# Substitutions in a nanobody against endoribonuclease L-PSP

The target was endoribonuclease L-PSP from Pseudomonadota.

Target sequence: MRGQVGTDFEGNLVGLGDPQAQTEQAMKNVKQLLEEAGSDLSHIVKTTTYIIDPRYREPVYQEVGKWLKGVFPISTGLVISGLAQPQWLMEIDVIAVIPDGYVK

Starting nanobody, numbered sequentially along the chain: QVQLQESGGGLVQPGGSLRLSCAASGRRFGKYLMSWFRQAPGKEREFVATAVWNDGRTFYADSVQGRFTVSRDNAKNTVYLQMNSLKPEDTAVYYCAIIDLETEDDEAEYWGQGTQVTVSS

Predicted complex (target, then binder):
């Protein structure tokens, strides 16, 4: 399972220059992909969040936290110099339990 | 080297119980995902149960919910699967797998060799 960025399933960026909006779209993607795998957000056991600027930490983490309220994954955050596209401000990878075992 | 060893399998009558063990050696795991899978002859491997180390969460396949329970003994680096009210459809080779959640290493997944469970009258 690839990490999720702020692009919708048609590949359009949602929230140019907006780390909170990109994170919201990334979490919609995570939710949809887990549902397609027969699971849901409550089965996430680990998240790794990448941001390209430490100033994005708070808006990104607050948005992830809204989606994962009551879910207590192991959480790791990294500040990196960039992602594969310059307009992507964040990426989130998850490990989750599904009916076939887990995805990562 | 890390090794996982399952034990506790055997032949049991319908309605009976077994407890499987998965002992890890070679290192101690801190935070990990431990899963039980099973594979019956001619069928694909299927998920049975998972325990999340650090927060007590457990997950079960619908077919075993309420009959099977995972538990841990951290001092022995061992995880258990208690199987109650066993049915013939539970017959399979049972495997344990551990995913180390404290590393980003691609080789953080470990598998045992399996233990046979047979439920037959």
């Amino acid at each position: 399972m690839r990490g999720q960025v702020g692009t919708d399933f048609e590949g359009n960026l949602v929230g140019l220059g907006d780390p909170q909006a990109q994170t919201e779209q990334a979490m919609k993607n995570v939710k949809q992909l887990l549902e397609e795998a027969g699971s849901d957000l409550s089965h996430i056991v680990k998240t790794t969040t990448y941001i390209i600027d430490p100033r994005y930490r708070e808006p990104v983490y607050q948005e992830v936290g809204k989606w994962l309220k009551g879910v207590f994954p192991i959480s790791t955050g990294l500040v990196i110099s960039g992602l594969a596209q310059p307009q992507w401000l964040m990426e989130i990878d998850v490990i989750a339990v599904i009916p076939d075992g887990y995805v990562k | 080297q890390v090794q996982l060893q399952e034990s506790g399998g055997g032949l049991v009558q319908p309605g009976g119980s077994l407890r499987l063990s998965c002992a890890a050696s070679g290192r101690r795991f801190g935070k990990y995902l431990m899963s039980w899978f099973r594979q019956a002859p001619g069928k694909e491997r299927e998920f049975v149960a998972t325990a999340v180390w650090n927060d007590g969460r457990t997950f079960y396949a619908d077919s075993v919910q309420g009959r099977f329970t995972v538990s841990r003994d951290n001092a022995k680096n061992t995880v258990y699967l208690q199987m109650n009210s066993l049915k013939p459809e539970d017959t399979a080779v049972y495997y344990c797998a551990i995913i180390d959640l404290e590393t980003e290493d691609d080789e953080a997944e470990y598998w045992g060799q399996g233990t046979q469970v047979t439920v037959s009258s």

All structures and binding changes described here were computed rather than measured.

## Step 1: K31H, D55G, I99L

Judged against the starting design, the K31H/D55G/I99L variant had a firmer predicted hold on the target. The starting nanobody could not be placed reliably, whereas the variant adopted a defined position. Its His31, in CDR1, lay against target Ile74, and its Leu99, in CDR3, against target Tyr102 and Lys104. Gly55, in CDR2, made no consistent contact.

Leucine branches farther from the backbone than isoleucine and may have fitted the tyrosine ring better, although the three effects could not be separated. This variant became the reference, the design on which subsequent substitutions were made and judged.

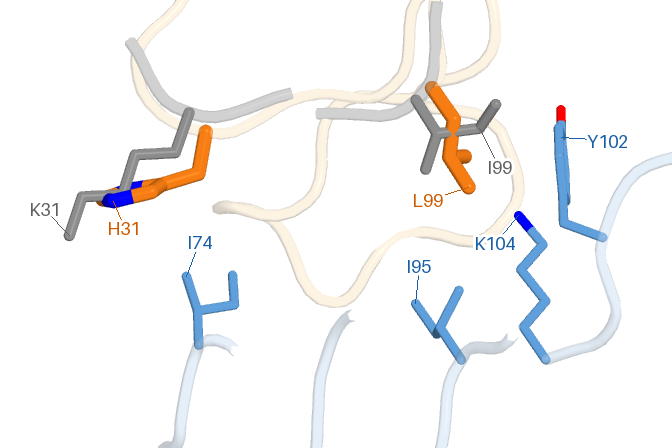
I99L and K31H with target Ile74, Ile95, Tyr102 and Lys104, showing old side chains in gray, new ones in orange and target residues in blue. Here and below, any dashes link polar atoms that lie close in one sampled model; the text goes by what most predictions agree on, which may be fewer bonds.

## Step 2: L33F, R57F, L101S

Introducing L33F, R57F and L101S sharply lowered predicted affinity. In the reference, Arg57 of CDR2 hydrogen-bonded to the backbone of target Ser42, Ile44 and Val71, which a phenylalanine side chain cannot do. Leu33 of CDR1 rested on target Val45 and Tyr102, while Leu101 of CDR3 covered target Val45, Lys46, Ile74 and Ile95, a largely nonpolar patch poorly suited to serine. Any of these changes might explain why the variant had no dependable binding mode. The reference was kept.

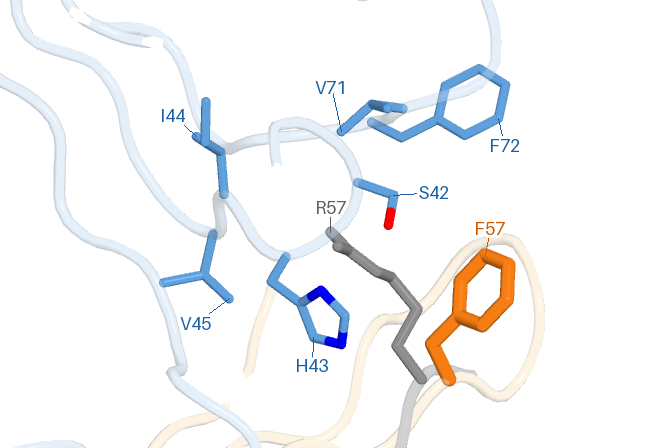
R57F with target Ser42, Ile44 and Val71.

## Step 3: L101W, E104M

In this binder, L101W with E104M greatly reduced modelled binding. Glu104, in CDR3, had no regular partner on the target, so suspicion fell on the loss of Leu101, which combined its nonpolar contacts with a backbone hydrogen bond to target Lys46. Tryptophan is also hydrophobic, but its bulk may have displaced the loop. No reliable complex emerged, and neither substitution was retained.

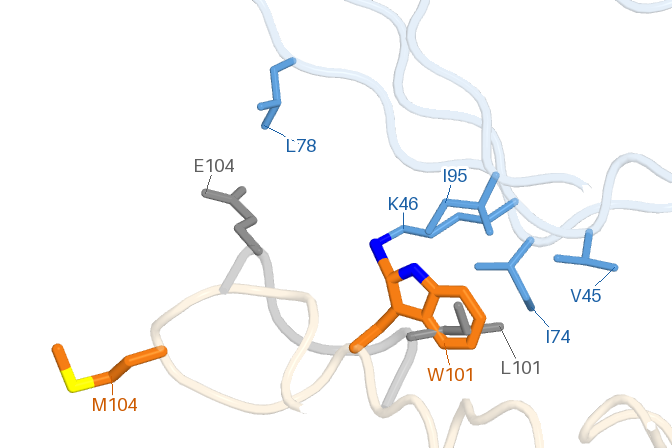
L101W and E104M near target Val45, Lys46, Ile74 and Ile95.

## Step 4: T50K, E109V

The model estimated that T50K with E109V severely diminished binding. Thr50 of CDR2 had only grazed target Val97, and Glu109 of CDR3 had hydrogen-bonded to target Tyr102. Lysine would bring a long, charged side chain toward a nonpolar surface, while valine could not supply the hydrogen bond. Both explanations remained inferences because the variant's position was uncertain. The reference stood.

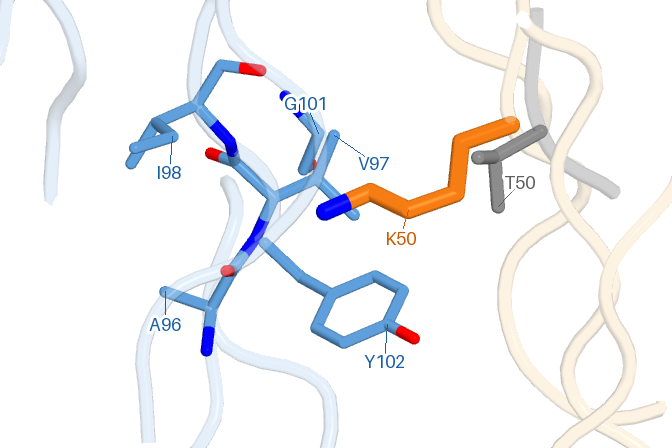
T50K overlaid on the reference pose, near target Val97 and Tyr102.

## Step 5: L33W, F59K

Compared with the reference, the L33W/F59K variant was predicted to hold the target far more loosely. Phe59 of CDR2 had lain against target His43 and Val97, and lysine exchanged that flat aromatic surface for a flexible, charged chain. Tryptophan may also have crowded the space that binder Leu33 occupied by target Val45 and Tyr102. The variant found no convincing placement and was discarded.

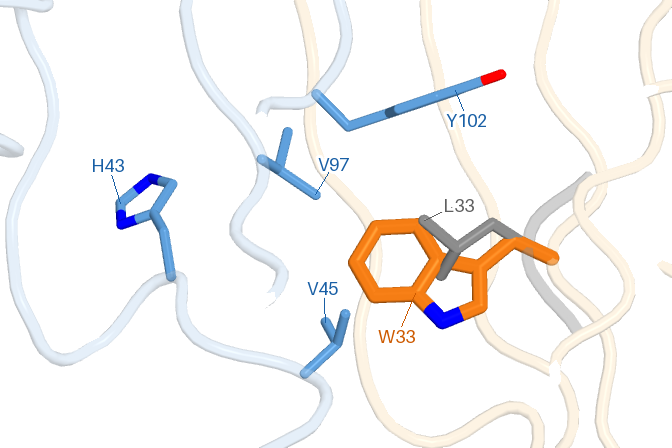
L33W superimposed on the reference pose, with target His43, Val45, Val97 and Tyr102.

## Step 6: L33Y, L99Q, D106L

Introducing L33Y, L99Q and D106L lowered computed affinity substantially. Binder Leu33 and Leu99 had both touched target Tyr102, so enlarging one and making the other polar may have disturbed the packing around that ring. Asp106 of CDR3 had only brushed target Lys104, though leucine also removed a complementary charge. The binding geometry became uncertain, and the reference was unchanged.

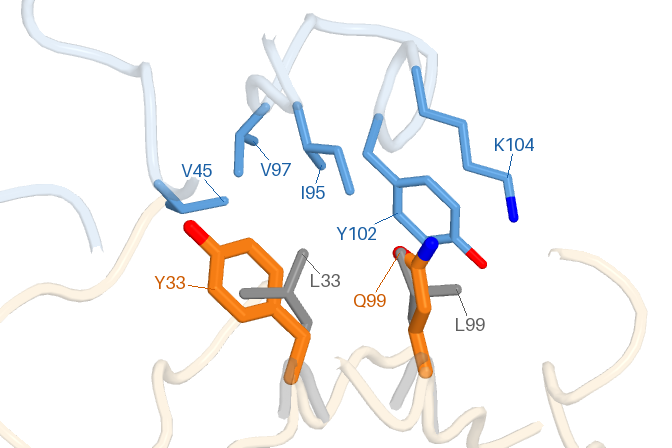
L33Y and L99Q overlaid on the reference pose, with target Val45, Tyr102 and Lys104.

## Step 7: V52F, A108G

In this binder, V52F with A108G boosted predicted binding. Val52 of CDR2 had scarcely reached target Val45, whereas Phe52 lay against both Val45 and Ile74. The larger ring plausibly filled a gap over these hydrophobic strand residues. Position 108, in CDR3, made no consistent contact before or after, although glycine's flexibility might have contributed indirectly.

Contacts also shifted elsewhere. Binder Ser35 gained packing and a hydrogen bond with target Tyr102, and framework Phe37 met target Val97. In exchange, binder Glu109 lost its hydrogen bond to Tyr102, and framework Phe47 left target Asp100 and Gly101. The variant became the new reference.

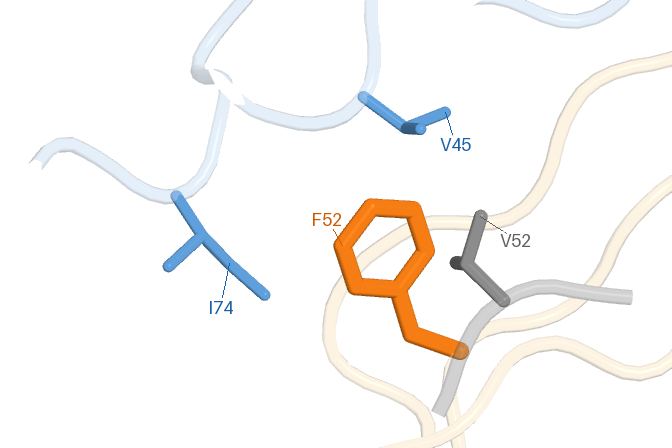
V52F with target Val45 and Ile74.

## Step 8: F52Y, L99T

The model estimated that F52Y with L99T greatly weakened binding. Tyrosine added a hydroxyl to the ring that had covered target Val45 and Ile74, and burying such a group without a partner is costly. Threonine, shorter and more polar than leucine, probably covered target Tyr102 and Lys104 less well. With no trustworthy complex to inspect, the cause remained open. Both substitutions were dropped.

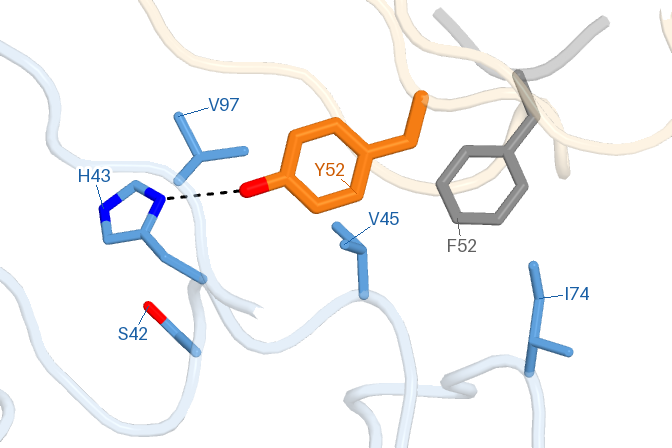
F52Y near target His43, Val45 and Ile74.

## Step 9: F52V, L99F

Judged against the reference, the F52V/L99F variant had a much looser predicted hold. Restoring valine removed the ring that had spanned target Val45 and Ile74. At binder position 99, phenylalanine preserved hydrophobicity but may have been too large or rigid beside target Tyr102 and Lys104. The variant could not be positioned with confidence, and the reference remained.

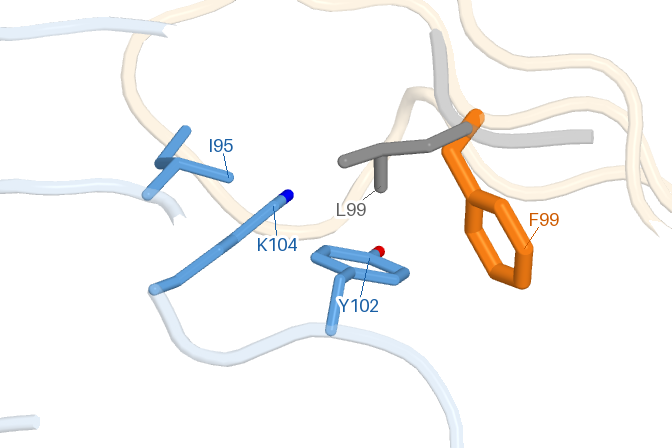
L99F with target Ile95, Tyr102 and Lys104.

## Step 10: I98V, L101R

Introducing I98V and L101R into CDR3 caused a large fall in predicted affinity. Ile98 had made only marginal contact with target Tyr102, and shortening it was chemically the milder change. Leu101 had hydrogen-bonded through its backbone to target Lys46. Arginine could in principle keep that bond, but its length and charge may have been unwelcome beside the lysine. No clear binding mode remained, and the pair was rejected.

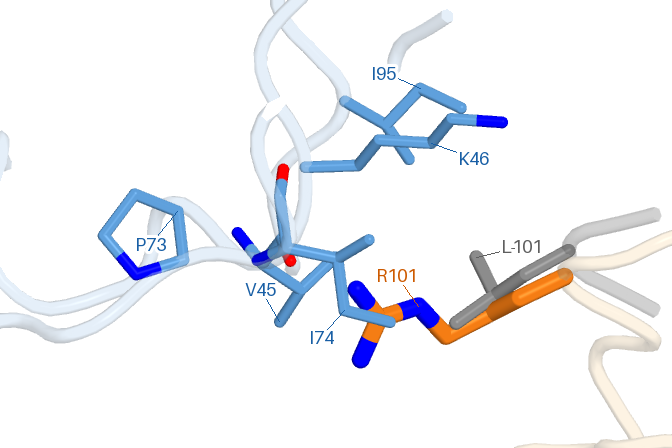
L101R superimposed on the reference pose, near target Lys46, Ile74 and Ile95.

## Step 11: L33A, F59Y, I98V

In this binder, L33A, F59Y and I98V together strongly reduced computed binding. Alanine removed most of the side chain that had reached target Val45 and Tyr102, while tyrosine added a polar group to the ring lying on target His43, Val45 and Val97. I98V again trimmed a residue at the margin of target Tyr102. Both smaller and larger replacements for Leu33 had now fared poorly, suggesting a size preference, though none was tested alone. The complex was poorly defined, and the reference was kept.

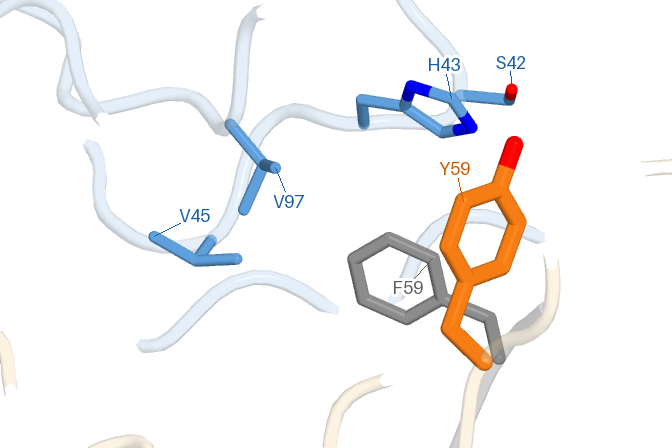
F59Y overlaid on the reference pose, with target His43, Val45 and Val97.

## Step 12: R57D, D106S

By the model's estimate, R57D with D106S diminished binding drastically. Binder Arg57 had leaned on target Val71 and hydrogen-bonded to the backbone of Ser42, Ile44 and Val71. Arginine suits backbone carbonyls because it offers several donors on a long side chain, whereas aspartate is short, negative and offers none. This seemed a likelier cause than the loss of Asp106, which only skimmed target Lys104. The variant lacked a reliable orientation and was set aside.

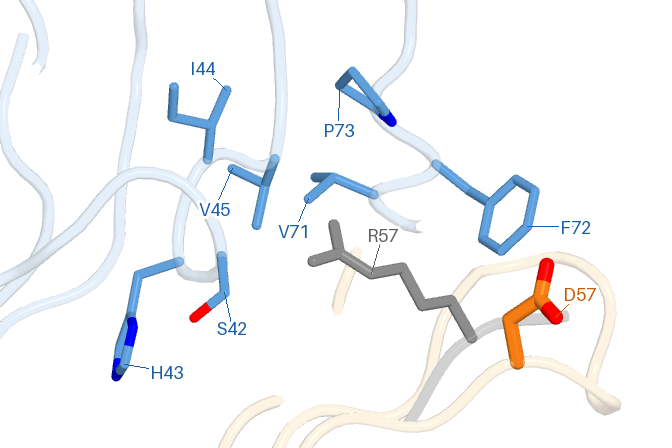
R57D near target Ser42, Ile44 and Val71.

## Step 13: G30R, F52V

Relative to the reference, the G30R/F52V variant's modelled hold was far looser. Position 30, in CDR1, made no lasting contact as either residue. Val52, however, lost the phenylalanine's contact with target Ile74 and hardly reached Val45.

Much of the rearrangement in step 7 was reversed: binder Ser35 left target Tyr102, binder Phe37 left target Val97, and binder Phe47 returned to target Asp100 and Gly101. Binder Leu101 also regained target Val45. Because Gly108 was still present, this pointed to Phe52 as the source of the earlier gain, although an effect of Arg30 could not be excluded. The reference stood.

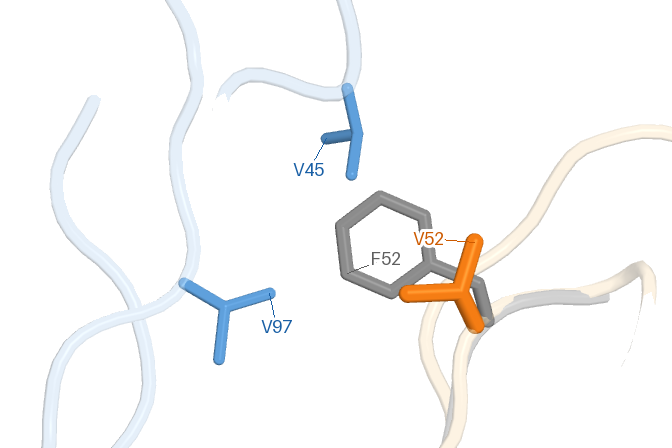
F52V with target Val45 and Val97, the reference binder overlaid on the variant's pose.

## Step 14: L99I, L101F

Introducing L99I and L101F steeply lowered expected affinity. Both preserved hydrophobic character, but isoleucine moved the branch point of the side chain facing target Tyr102 and Lys104, and phenylalanine added bulk where the binder's backbone had bonded to target Lys46. Shape therefore appeared to matter at one or both positions. The variant yielded no credible complex and was not carried forward.

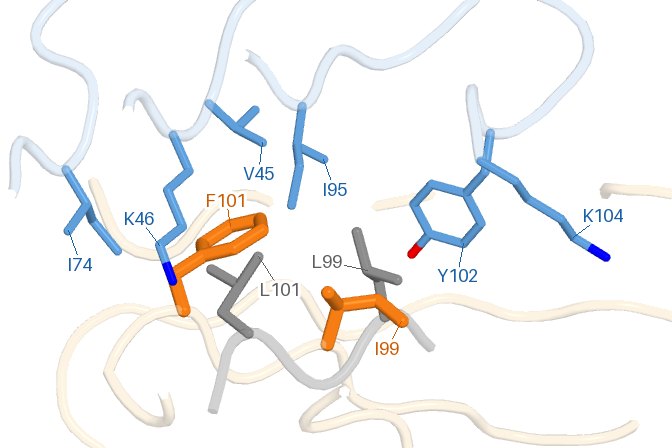
L101F and L99I with target Lys46, Ile95, Tyr102 and Lys104.

## Step 15: R57N, F59L, L99R

In this binder, R57N, F59L and L99R reduced predicted binding by a wide margin. Asparagine can donate hydrogen bonds but probably lacked arginine's reach to target Ser42, Ile44 and Val71. Leucine offered less surface than phenylalanine to target His43, Val45 and Val97, and Arg99 would bring a positive charge toward target Lys104. The placement was too doubtful to distinguish these effects, and the reference was retained.

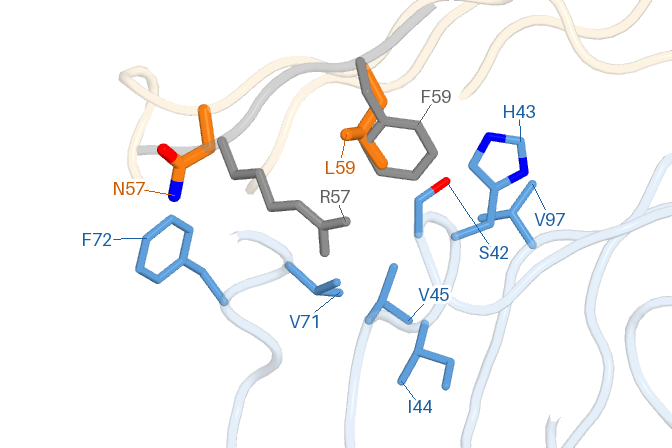
R57N and F59L overlaid on the reference pose, with target Ser42, His43, Ile44, Val71 and Val97.

## Step 16: M34R, D106E

The model estimated that M34R with D106E boosted binding. Position 34, in CDR1, had no consistent target contact as methionine or arginine, and binder Glu106 touched target Lys104 only lightly, as aspartate had. The longer glutamate might have placed its charge more favorably, but the contacts did not explain the gain. The variant became the reference.

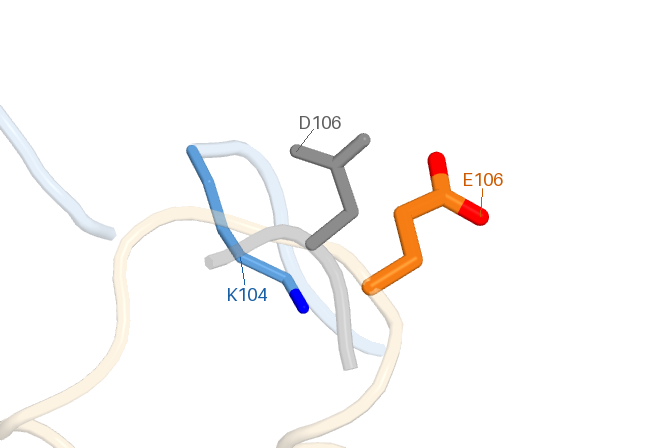
D106E with target Lys104.

## Step 17: T50W, R57L, A97L

Judged against this reference, the T50W/R57L/A97L variant had a far weaker predicted hold. Leucine at binder position 57 could not hydrogen-bond through its side chain to the backbone of target Ser42, Ile44 and Val71. The other substitutions enlarged small residues, Thr50 near target Val97 and Ala97 of CDR3 against target Tyr102, and may have caused crowding. The variant had no well-defined position and was discarded.

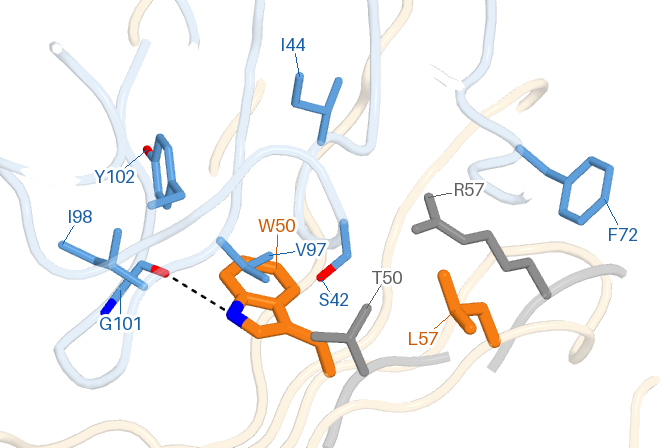
R57L and T50W with target Ser42, Ile44, Val97 and Tyr102.

## The final design and the target's preferences

The best design came from step 16 and carried K31H, M34R, V52F, D55G, I99L, D106E and A108G. Its predicted binding was far better than that of the starting nanobody, and its interface was modelled with moderate confidence.

Final sequence: QVQLQESGGGLVQPGGSLRLSCAASGRRFGHYLRSWFRQAPGKEREFVATAFWNGGRTFYADSVQGRFTVSRDNAKNTVYLQMNSLKPEDTAVYYCAILDLETEDEEGEYWGQGTQVTVSS

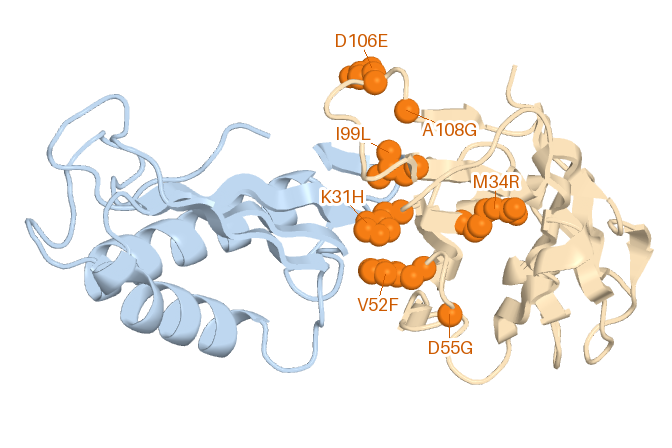
The final complex, with the target in pale blue, the binder in pale orange and side chains that differ from the start as orange spheres.

The predictions favored closely fitted hydrophobic side chains over the target's strands: Phe52 and Trp53 on target Ile74, Leu33, Phe52 and Phe59 on target Val45, and Leu101 on target Ile95, with its backbone bonded to target Lys46. Binder Phe37, Phe47 and Phe59 covered target Val97. Around target Tyr102, the favored binder combined small residues, Ser35 and Ala97, with Leu99.

Charged residues were favored where they had specific partners. Binder Arg57 donated hydrogen bonds to the backbone of target loops, while binder Arg45 and Glu109 formed salt bridges with target Asp100 and Lys104, respectively.

The predictions argued against replacing Arg57, changing the size, shape or polarity of leucines 33, 99 and 101, shrinking or adding polarity to Phe52 and Phe59, and enlarging Thr50 or Ala97. Because substitutions always came in groups, these preferences remained inferences, with the most direct support for phenylalanine at binder position 52.